Interviewer: A methionine sits in a loop of our target, a MOFRL domain-containing protein, just ahead of the strand that a 77-residue minibinder pairs with.

The target sequence is: MTGEGRGGRCQELALSFALQVNGLNNLLLLDAGTDGTDGPTDAAGAFADGHTVIRSKRAGIDALNMLLENDSYSFFKEIDDLFITGPTGANVMDIYILLISD

The starting binder is: SNYEVIVYVEDGGDAERLKEIGEELGVNISEAAAALQKEQLERFLKENPDASKEEIKDFIRRLAIFWMRVFPWLANQ

Here is the predicted structure of the unmutated complex.
């Protein structure tokens, strides 16, 4: 992780995904690590979709700036899309679930 | 509604025991888990064609939590 913000690889990938798919309907991603603590955060990961960036604008936050600052945790917390599970004690896998609908 | 479901699982730092168990059983645990998660989500969507986005997210959340508990348990066997 780089930058001055908070986040982890799953949350950063989710935010990058959200920027890439902004405006596209019918996409939903969950990206989470199995240890329940993505980076130095209390979140396992995050949900992202084609309206994630739109929702963030309505909340007054800048998705690209938060990605560049590596502050994906605050980003997803603000729009209530963090995936919170509590720690599990082992980082066995990262899980990526992508749903595409017509 | 038609859905395409993609599940990918990437080994983390504690995955070595799962790889050993998979070799003993002749299966790739990560691939099997991904396939099972995909099947579980596909079945939910087929059985609940009118599910809202929030209902789908809730199911995905529960599905992910289940597997987050299974993986560490398997790794300690």
């Amino acid at each position: 992780m780089t930058g001055e913000g908070r986040g982890g690889r799953c949350q950063e990938l989710a935010l990058s995904f959200a920027l890439q798919v902004n405006g596209l309907n019918n996409l939903l991603l969950l990206d989470a690590g199995t240890d329940g603590t993505d980076g130095p955060t209390d979140a396992a990961g995050a949900f992202a979709d084609g309206h994630t960036v739109i929702r963030s604008k309505r909340a007054g936050i800048d998705a690209l700036n938060m990605l560049l600052e590596n502050d994906s945790y605050s980003f997803f917390k603000e729009i209530d899309d963090l995936f919170i599970t509590g720690p599990t004690g082992a980082n066995v896998m990262d899980i990526y679930i992508l749903l595409i609908s017509d | 509604s038609n859905y395409e479901v993609i599940v990918y699982v990437e080994d983390g730092g504690d995955a070595e025991r799962l790889k050993e168990i998979g070799e003993e059983l002749g299966v790739n645990i990560s691939e099997a888990a991904a396939a099972l998660q995909k099947e579980q989500l596909e079945r939910f969507l087929k059985e609940n064609p009118d599910a809202s986005k929030e209902e789908i997210k809730d199911f995905i959340r529960r599905l992910a939590i289940f597997w987050m508990r299974v993986f560490p348990w398997l790794a300690n066997q």

How do they meet?

Designer: Every structure and outcome here is computed, with nothing measured in a lab. That methionine, M93, touches binder V9 and F71. The binder's first strand forms backbone hydrogen bonds along target D94 to D102, while its third helix covers target L30, T34, F47 and F83.

Interviewer: What does the first step, V9M+L45V+R61M+M68Q, do? Binder V9 touches target M93, L45 grazes L99, R61 lies on F47 and F83, and M68 on T34, F83 and T85.

Designer: It is predicted to bind worse. Q68 hydrogen-bonds to target G33 and T85 but leaves F83, and M61 leaves F47. Lost aromatic packing may outweigh the new bonds and M9's reach to target I95. The start remains the working design.

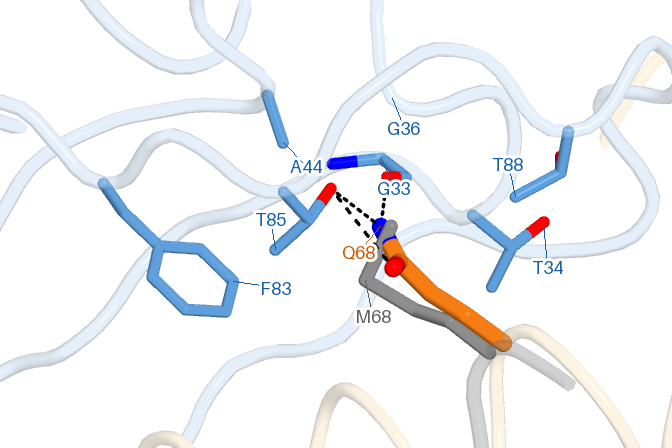
M68Q near target G33, T34, F83 and T85, with the old side chain gray, the new one orange and target residues blue. Throughout, dashed lines are the polar contacts of just the one model drawn; the text counts only contacts that most of the models share.

Interviewer: And Q37N? In the binder's second helix, Q37 lightly touches target I95 and I97.

Designer: The prediction is impaired binding, so it is dropped. N37 no longer reaches I95, and binder F71 loses target T34. Asparagine is one carbon shorter, which suggests that reach matters here.

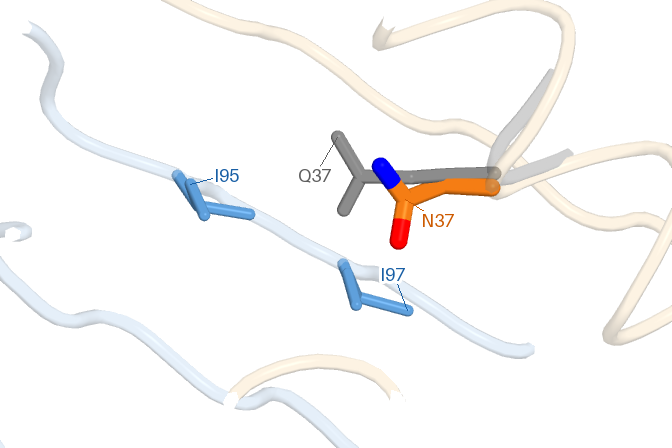
Q37N beside target I95 and I97.

Interviewer: Y3A+F71W changes two aromatics. Binder Y3 rests on target L99 and S101, and F71 on T34, V92 and M93.

Designer: Together they are predicted to destabilize the complex greatly, and neither stays. A3 loses L99 and W71 loses T34. Alanine may be too small, tryptophan too bulky, or both.

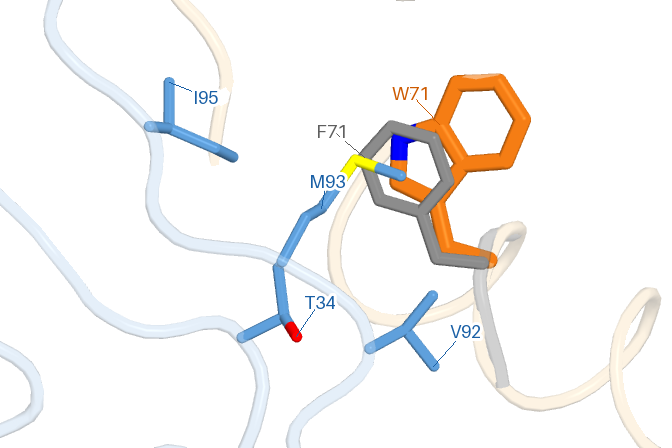
F71W among target T34, V92, M93 and I95.

Interviewer: What about E10S? Binder E10 pairs its backbone with target D94, close to that residue's like charge, and hydrogen-bonds to Y96.

Designer: Predicted binding is essentially unchanged, and E10 stays. Serine keeps the backbone pairing but loses the bond to Y96, a loss that relief from repulsion may offset.

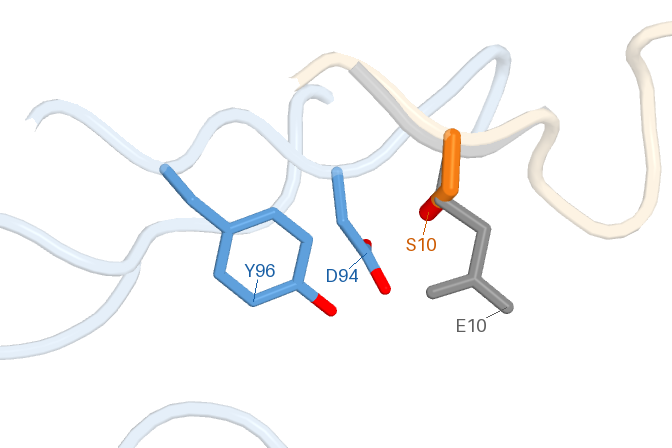
E10S next to target D94 and Y96.

Interviewer: I65K+A75E puts charges on the third helix, where I65 lies against target F83 and T85, and A75 brushes V92.

Designer: The pair is predicted to stabilize the complex and enters the working design. K65 keeps both contacts, E75 packs against V92, and binder M68 gains target A44, although a few other contacts fade. No new salt bridge appears, so the long side chains may help by packing while their charged tips stay in water.

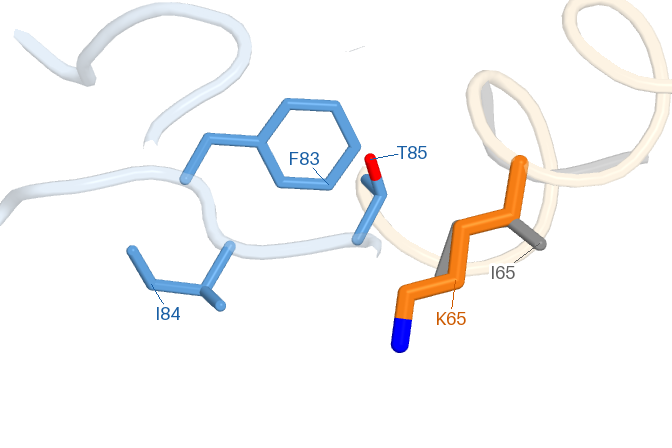
I65K by target F83, I84 and T85.

Interviewer: How does L41Y fare? Binder L41, in the second helix, only skims target I97.

Designer: It is predicted to bind far worse and is discarded. No reliable placement of the binder emerges. Perhaps a tyrosine ring cannot fit so near the paired strands.

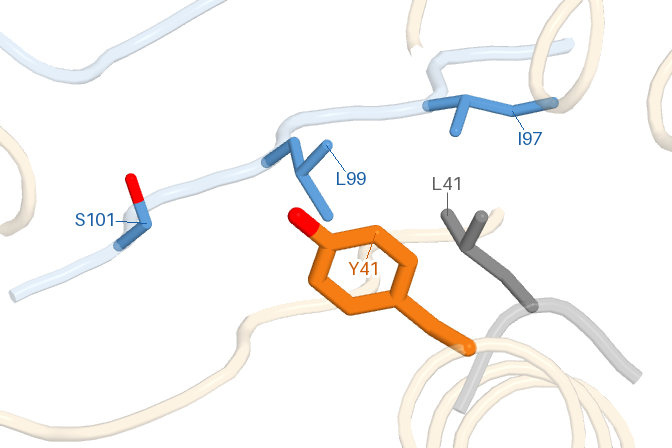
L41Y near target I97, L99 and S101.

Interviewer: Take K57R+R61W. Binder K57 touches target L28 and F47 and forms a salt bridge with D81, while R61 covers F47 and F83.

Designer: This is predicted to impair binding, so both revert. R57 keeps the bridge and bonds to target D80's backbone but loses L28. W61 touches the same rings, while binder K65 loses F83. The bulkier pair may disturb the helix's fit.

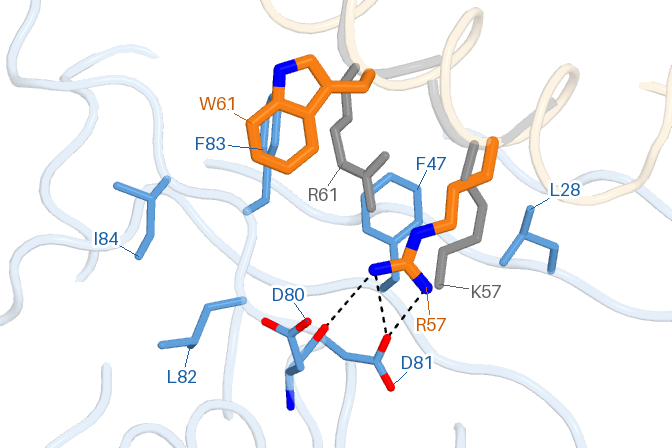
K57R+R61W with target L28, F47, D80, D81 and F83.

Interviewer: And K53R? Binder K53 forms a salt bridge with target D49, near the positive R55.

Designer: The complex is predicted to be about as stable, and lysine stays. Arginine retains the bridge, packs on target L28 and D49, and bonds to L27's backbone. Either positive residue seems adequate.

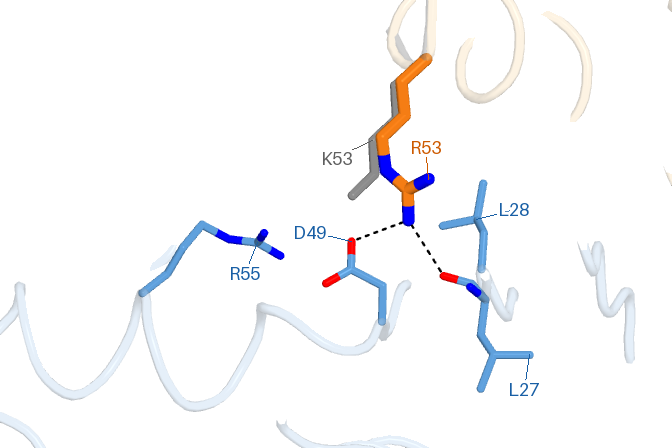
K53R among target L27, L28, D49 and R55.

Interviewer: In A64R+F71V, the old A64 sits against target F83, and F71 against T34, V92, M93 and I95.

Designer: Predicted binding is much worse, with no trustworthy docking, and the pair is rejected. Arginine could crowd a tight spot, and valine could leave a hollow where the ring sits. The step cannot separate them.

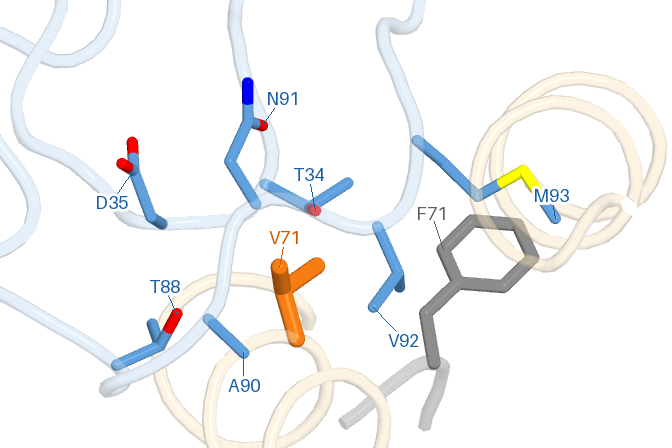
F71V laid onto the earlier design's pose, near target T34, V92 and M93.

Interviewer: What happens with Y8F+D14L+Q37V+A64Y? Binder Y8 pairs with and packs on target Y96, D14 grazes V92, Q37 brushes I95 and I97, and A64 touches F83.

Designer: They are predicted to impair binding severely, and none is kept. The binder's position becomes uncertain, so contacts offer no explanation. Crowding at binder position 64 is again one possibility.

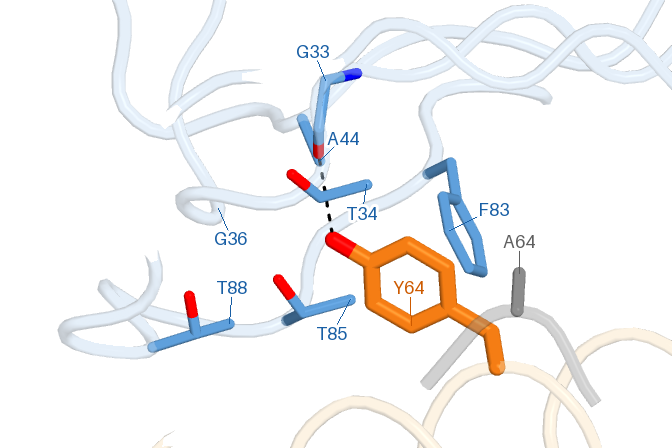
A64Y near target T34, A44, F83 and T85.

Interviewer: Consider N2S+I6M+E10Y+K65Q. Binder N2 bonds to target D102, I6 pairs with and packs on L98, E10 bonds to D94 and Y96, and K65 touches F83 and T85.

Designer: This set is predicted to destabilize the complex and is set aside. The backbone pairing survives and M6 adds target I100, but Y10 lacks the Y96 bond, and binder L18 and F71 lose target V92 and I95 respectively. Since E10S tolerates losing that bond, the looser packing may matter more.

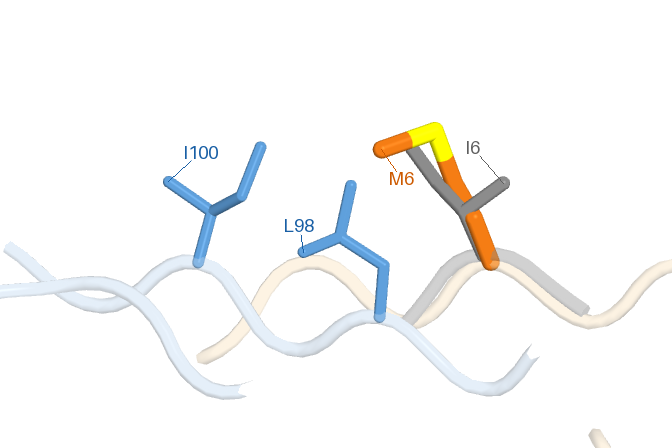
I6M beside target L98 and I100.

Interviewer: What of V9I, where the binder's valine touches target M93?

Designer: It makes no real difference to predicted binding, so valine stays. Isoleucine also touches M93, and both are branched, greasy residues that suit a strand.

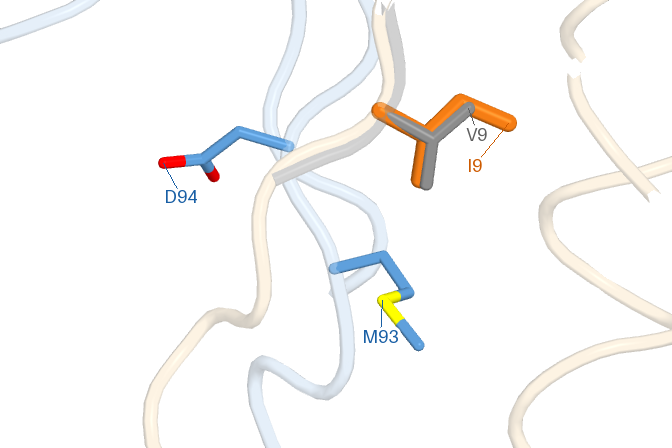
V9I next to target M93 and D94.

Interviewer: How about Y3R+E4V+L18V+I60Q? Binder Y3 touches target L99 and S101, E4 pairs with I100, L18 meets V92 and M93, and I60 lies on L30 and F47.

Designer: The variant is predicted to bind far worse and goes no further. It docks differently: R3 takes over the pairing with I100, V4 meets L99, V18 moves to Y96, and Q60 has no stable partner. Losing hydrophobic anchors may let the strand slip out of register.

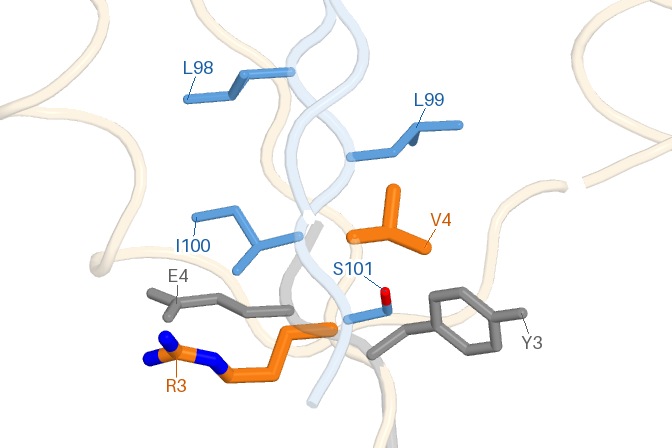
Y3R+E4V along target L98, L99, I100 and S101.

Interviewer: And I6M+Y8M+Q37N+F71I? Binder I6 and Y8 pair with target L98 and Y96, Q37 skims I95 and I97, and F71 touches T34, V92, M93 and I95.

Designer: A large destabilization of the complex is predicted, so the working design stands. Both methionines keep their pairing, but N37 loses steady contact and I71 retains only M93. Q37N is already unfavorable alone, and losing the broad ring probably adds to the cost.

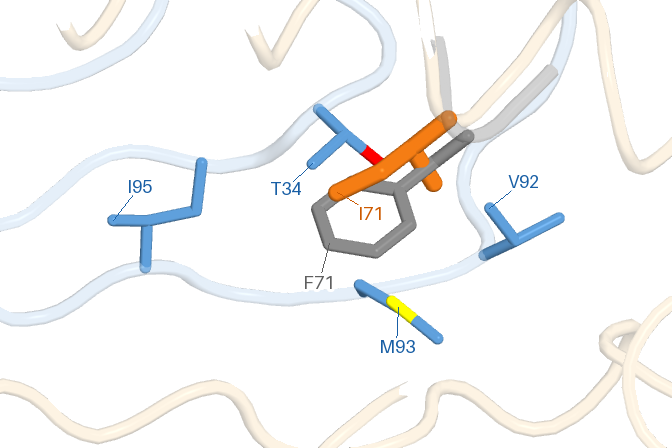
F71I among target T34, V92, M93 and I95.

Interviewer: What does P72A do? This proline in the binder's third helix hardly touches target T88.

Designer: It is predicted to improve binding and joins the working design. A72 and binder E75 now pack on target A90, and binder D14 bonds to N91, though F71 loses M93. Proline lacks the backbone hydrogen a helix uses, so alanine may let this end settle against the target loop.

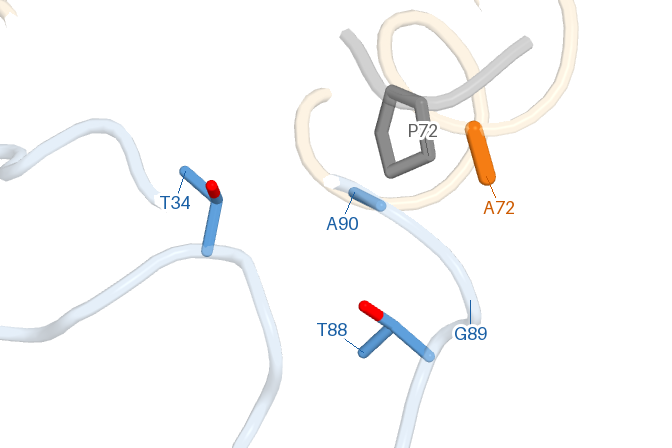
P72A near target T88, G89 and A90.

Interviewer: Now E4Y+Y8M+L63W+A72W. Binder E4 and Y8 pair with and pack on target I100 and Y96, L63 grazes I97, and A72 touches A90.

Designer: These are predicted to destabilize the complex sharply, and all revert. Y4 loses its packing and W63 finds no lasting partner. W72 touches target G89 and A90, while binder E75 loses A90 and its bond to N91. The large ring may prop the helix away from the loop.

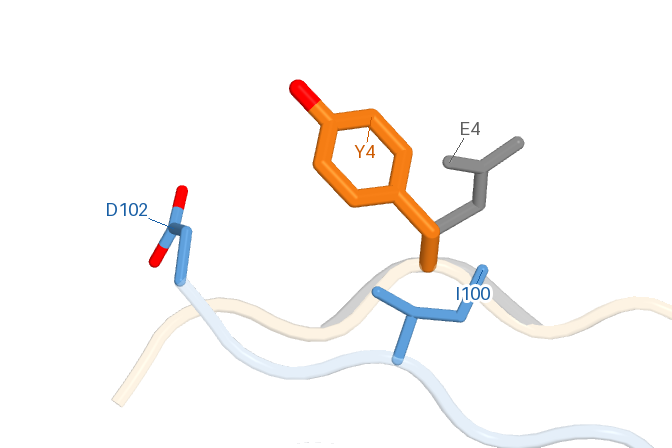
E4Y beside target I100 and D102.

Interviewer: And N2D+M68P? Binder N2 bonds to target D102, and M68 spans T34, F83, T85 and T88.

Designer: Binding is predicted to be far worse, so neither is retained. D2 keeps the backbone bond but brings a negative charge near D102. P68 touches only target T88 and G89, and may distort the helix. Either could contribute.

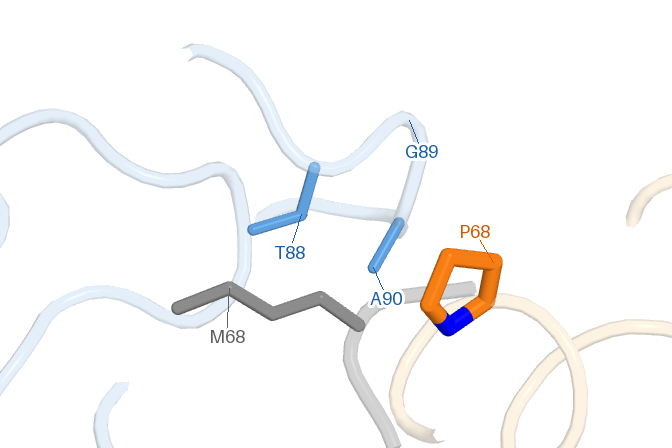
M68P, with the old binder laid onto the new pose, near target T88, G89 and A90.

Interviewer: What about G12E+D14M+A15P+Q37M? In the binder's loop, G12 bonds to target R9 and V92, D14 bonds to N91, and A15 touches M93. Q37 brushes I95 and I97.

Designer: This combination is predicted to bind better and becomes the working design. E12 has no steady partner, but M14 packs on M93, P15 on N91 and M37 on I95. Binder F71 regains M93, and E75 adds a bond to N91. Hydrophobic packing seems to outweigh the lost loop bonds, though no single mutation can be credited.

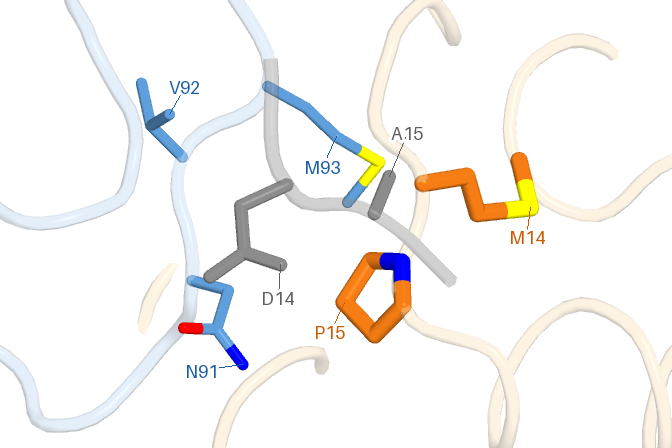
A15P+D14M by target N91, V92 and M93.

Interviewer: Which design is best overall?

Designer: The one carrying I65K+A75E, P72A and G12E+D14M+A15P+Q37M. It is predicted to bind far better than the start, with a confidently modelled interface.

Its sequence is: SNYEVIVYVEDEGMPERLKEIGEELGVNISEAAAALMKEQLERFLKENPDASKEEIKDFIRRLAKFWMRVFAWLENQ

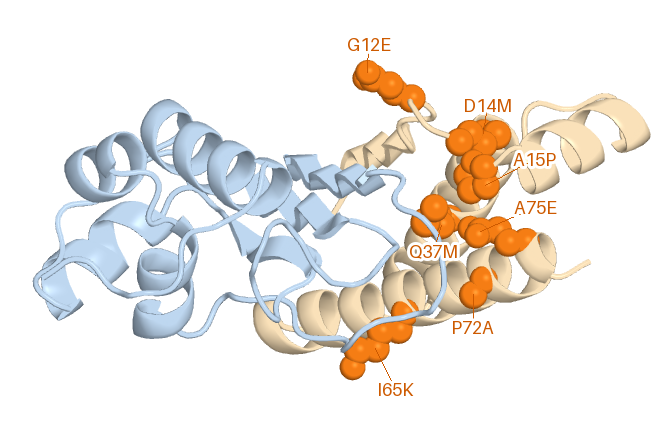
The whole final complex, with the target pale blue, the binder pale orange and side chains that differ from the start as orange spheres.

Interviewer: What does this target want from a binder?

Designer: The predictions favor a strand held in register along target D94 to D102, with binder Y3 covering target L99. They favor greasy side chains around target M93, supplied by binder V9, M14, L18 and F71, and a long one at binder 37 to reach target I95.

On the third helix, they favor positive residues at 53 and 57 for target D49 and D81, hydrophobic I60 and M68, and the long arms of R61 and K65 across target F83. Small residues suit binder 64 and 72, and E75 links to target N91.

They argue against tyrosine at binder 41, asparagine at 37 and proline at 72. Enlarging A64 or A72 and replacing Y3, M68 or F71 also look risky, although that evidence comes only from combined mutations.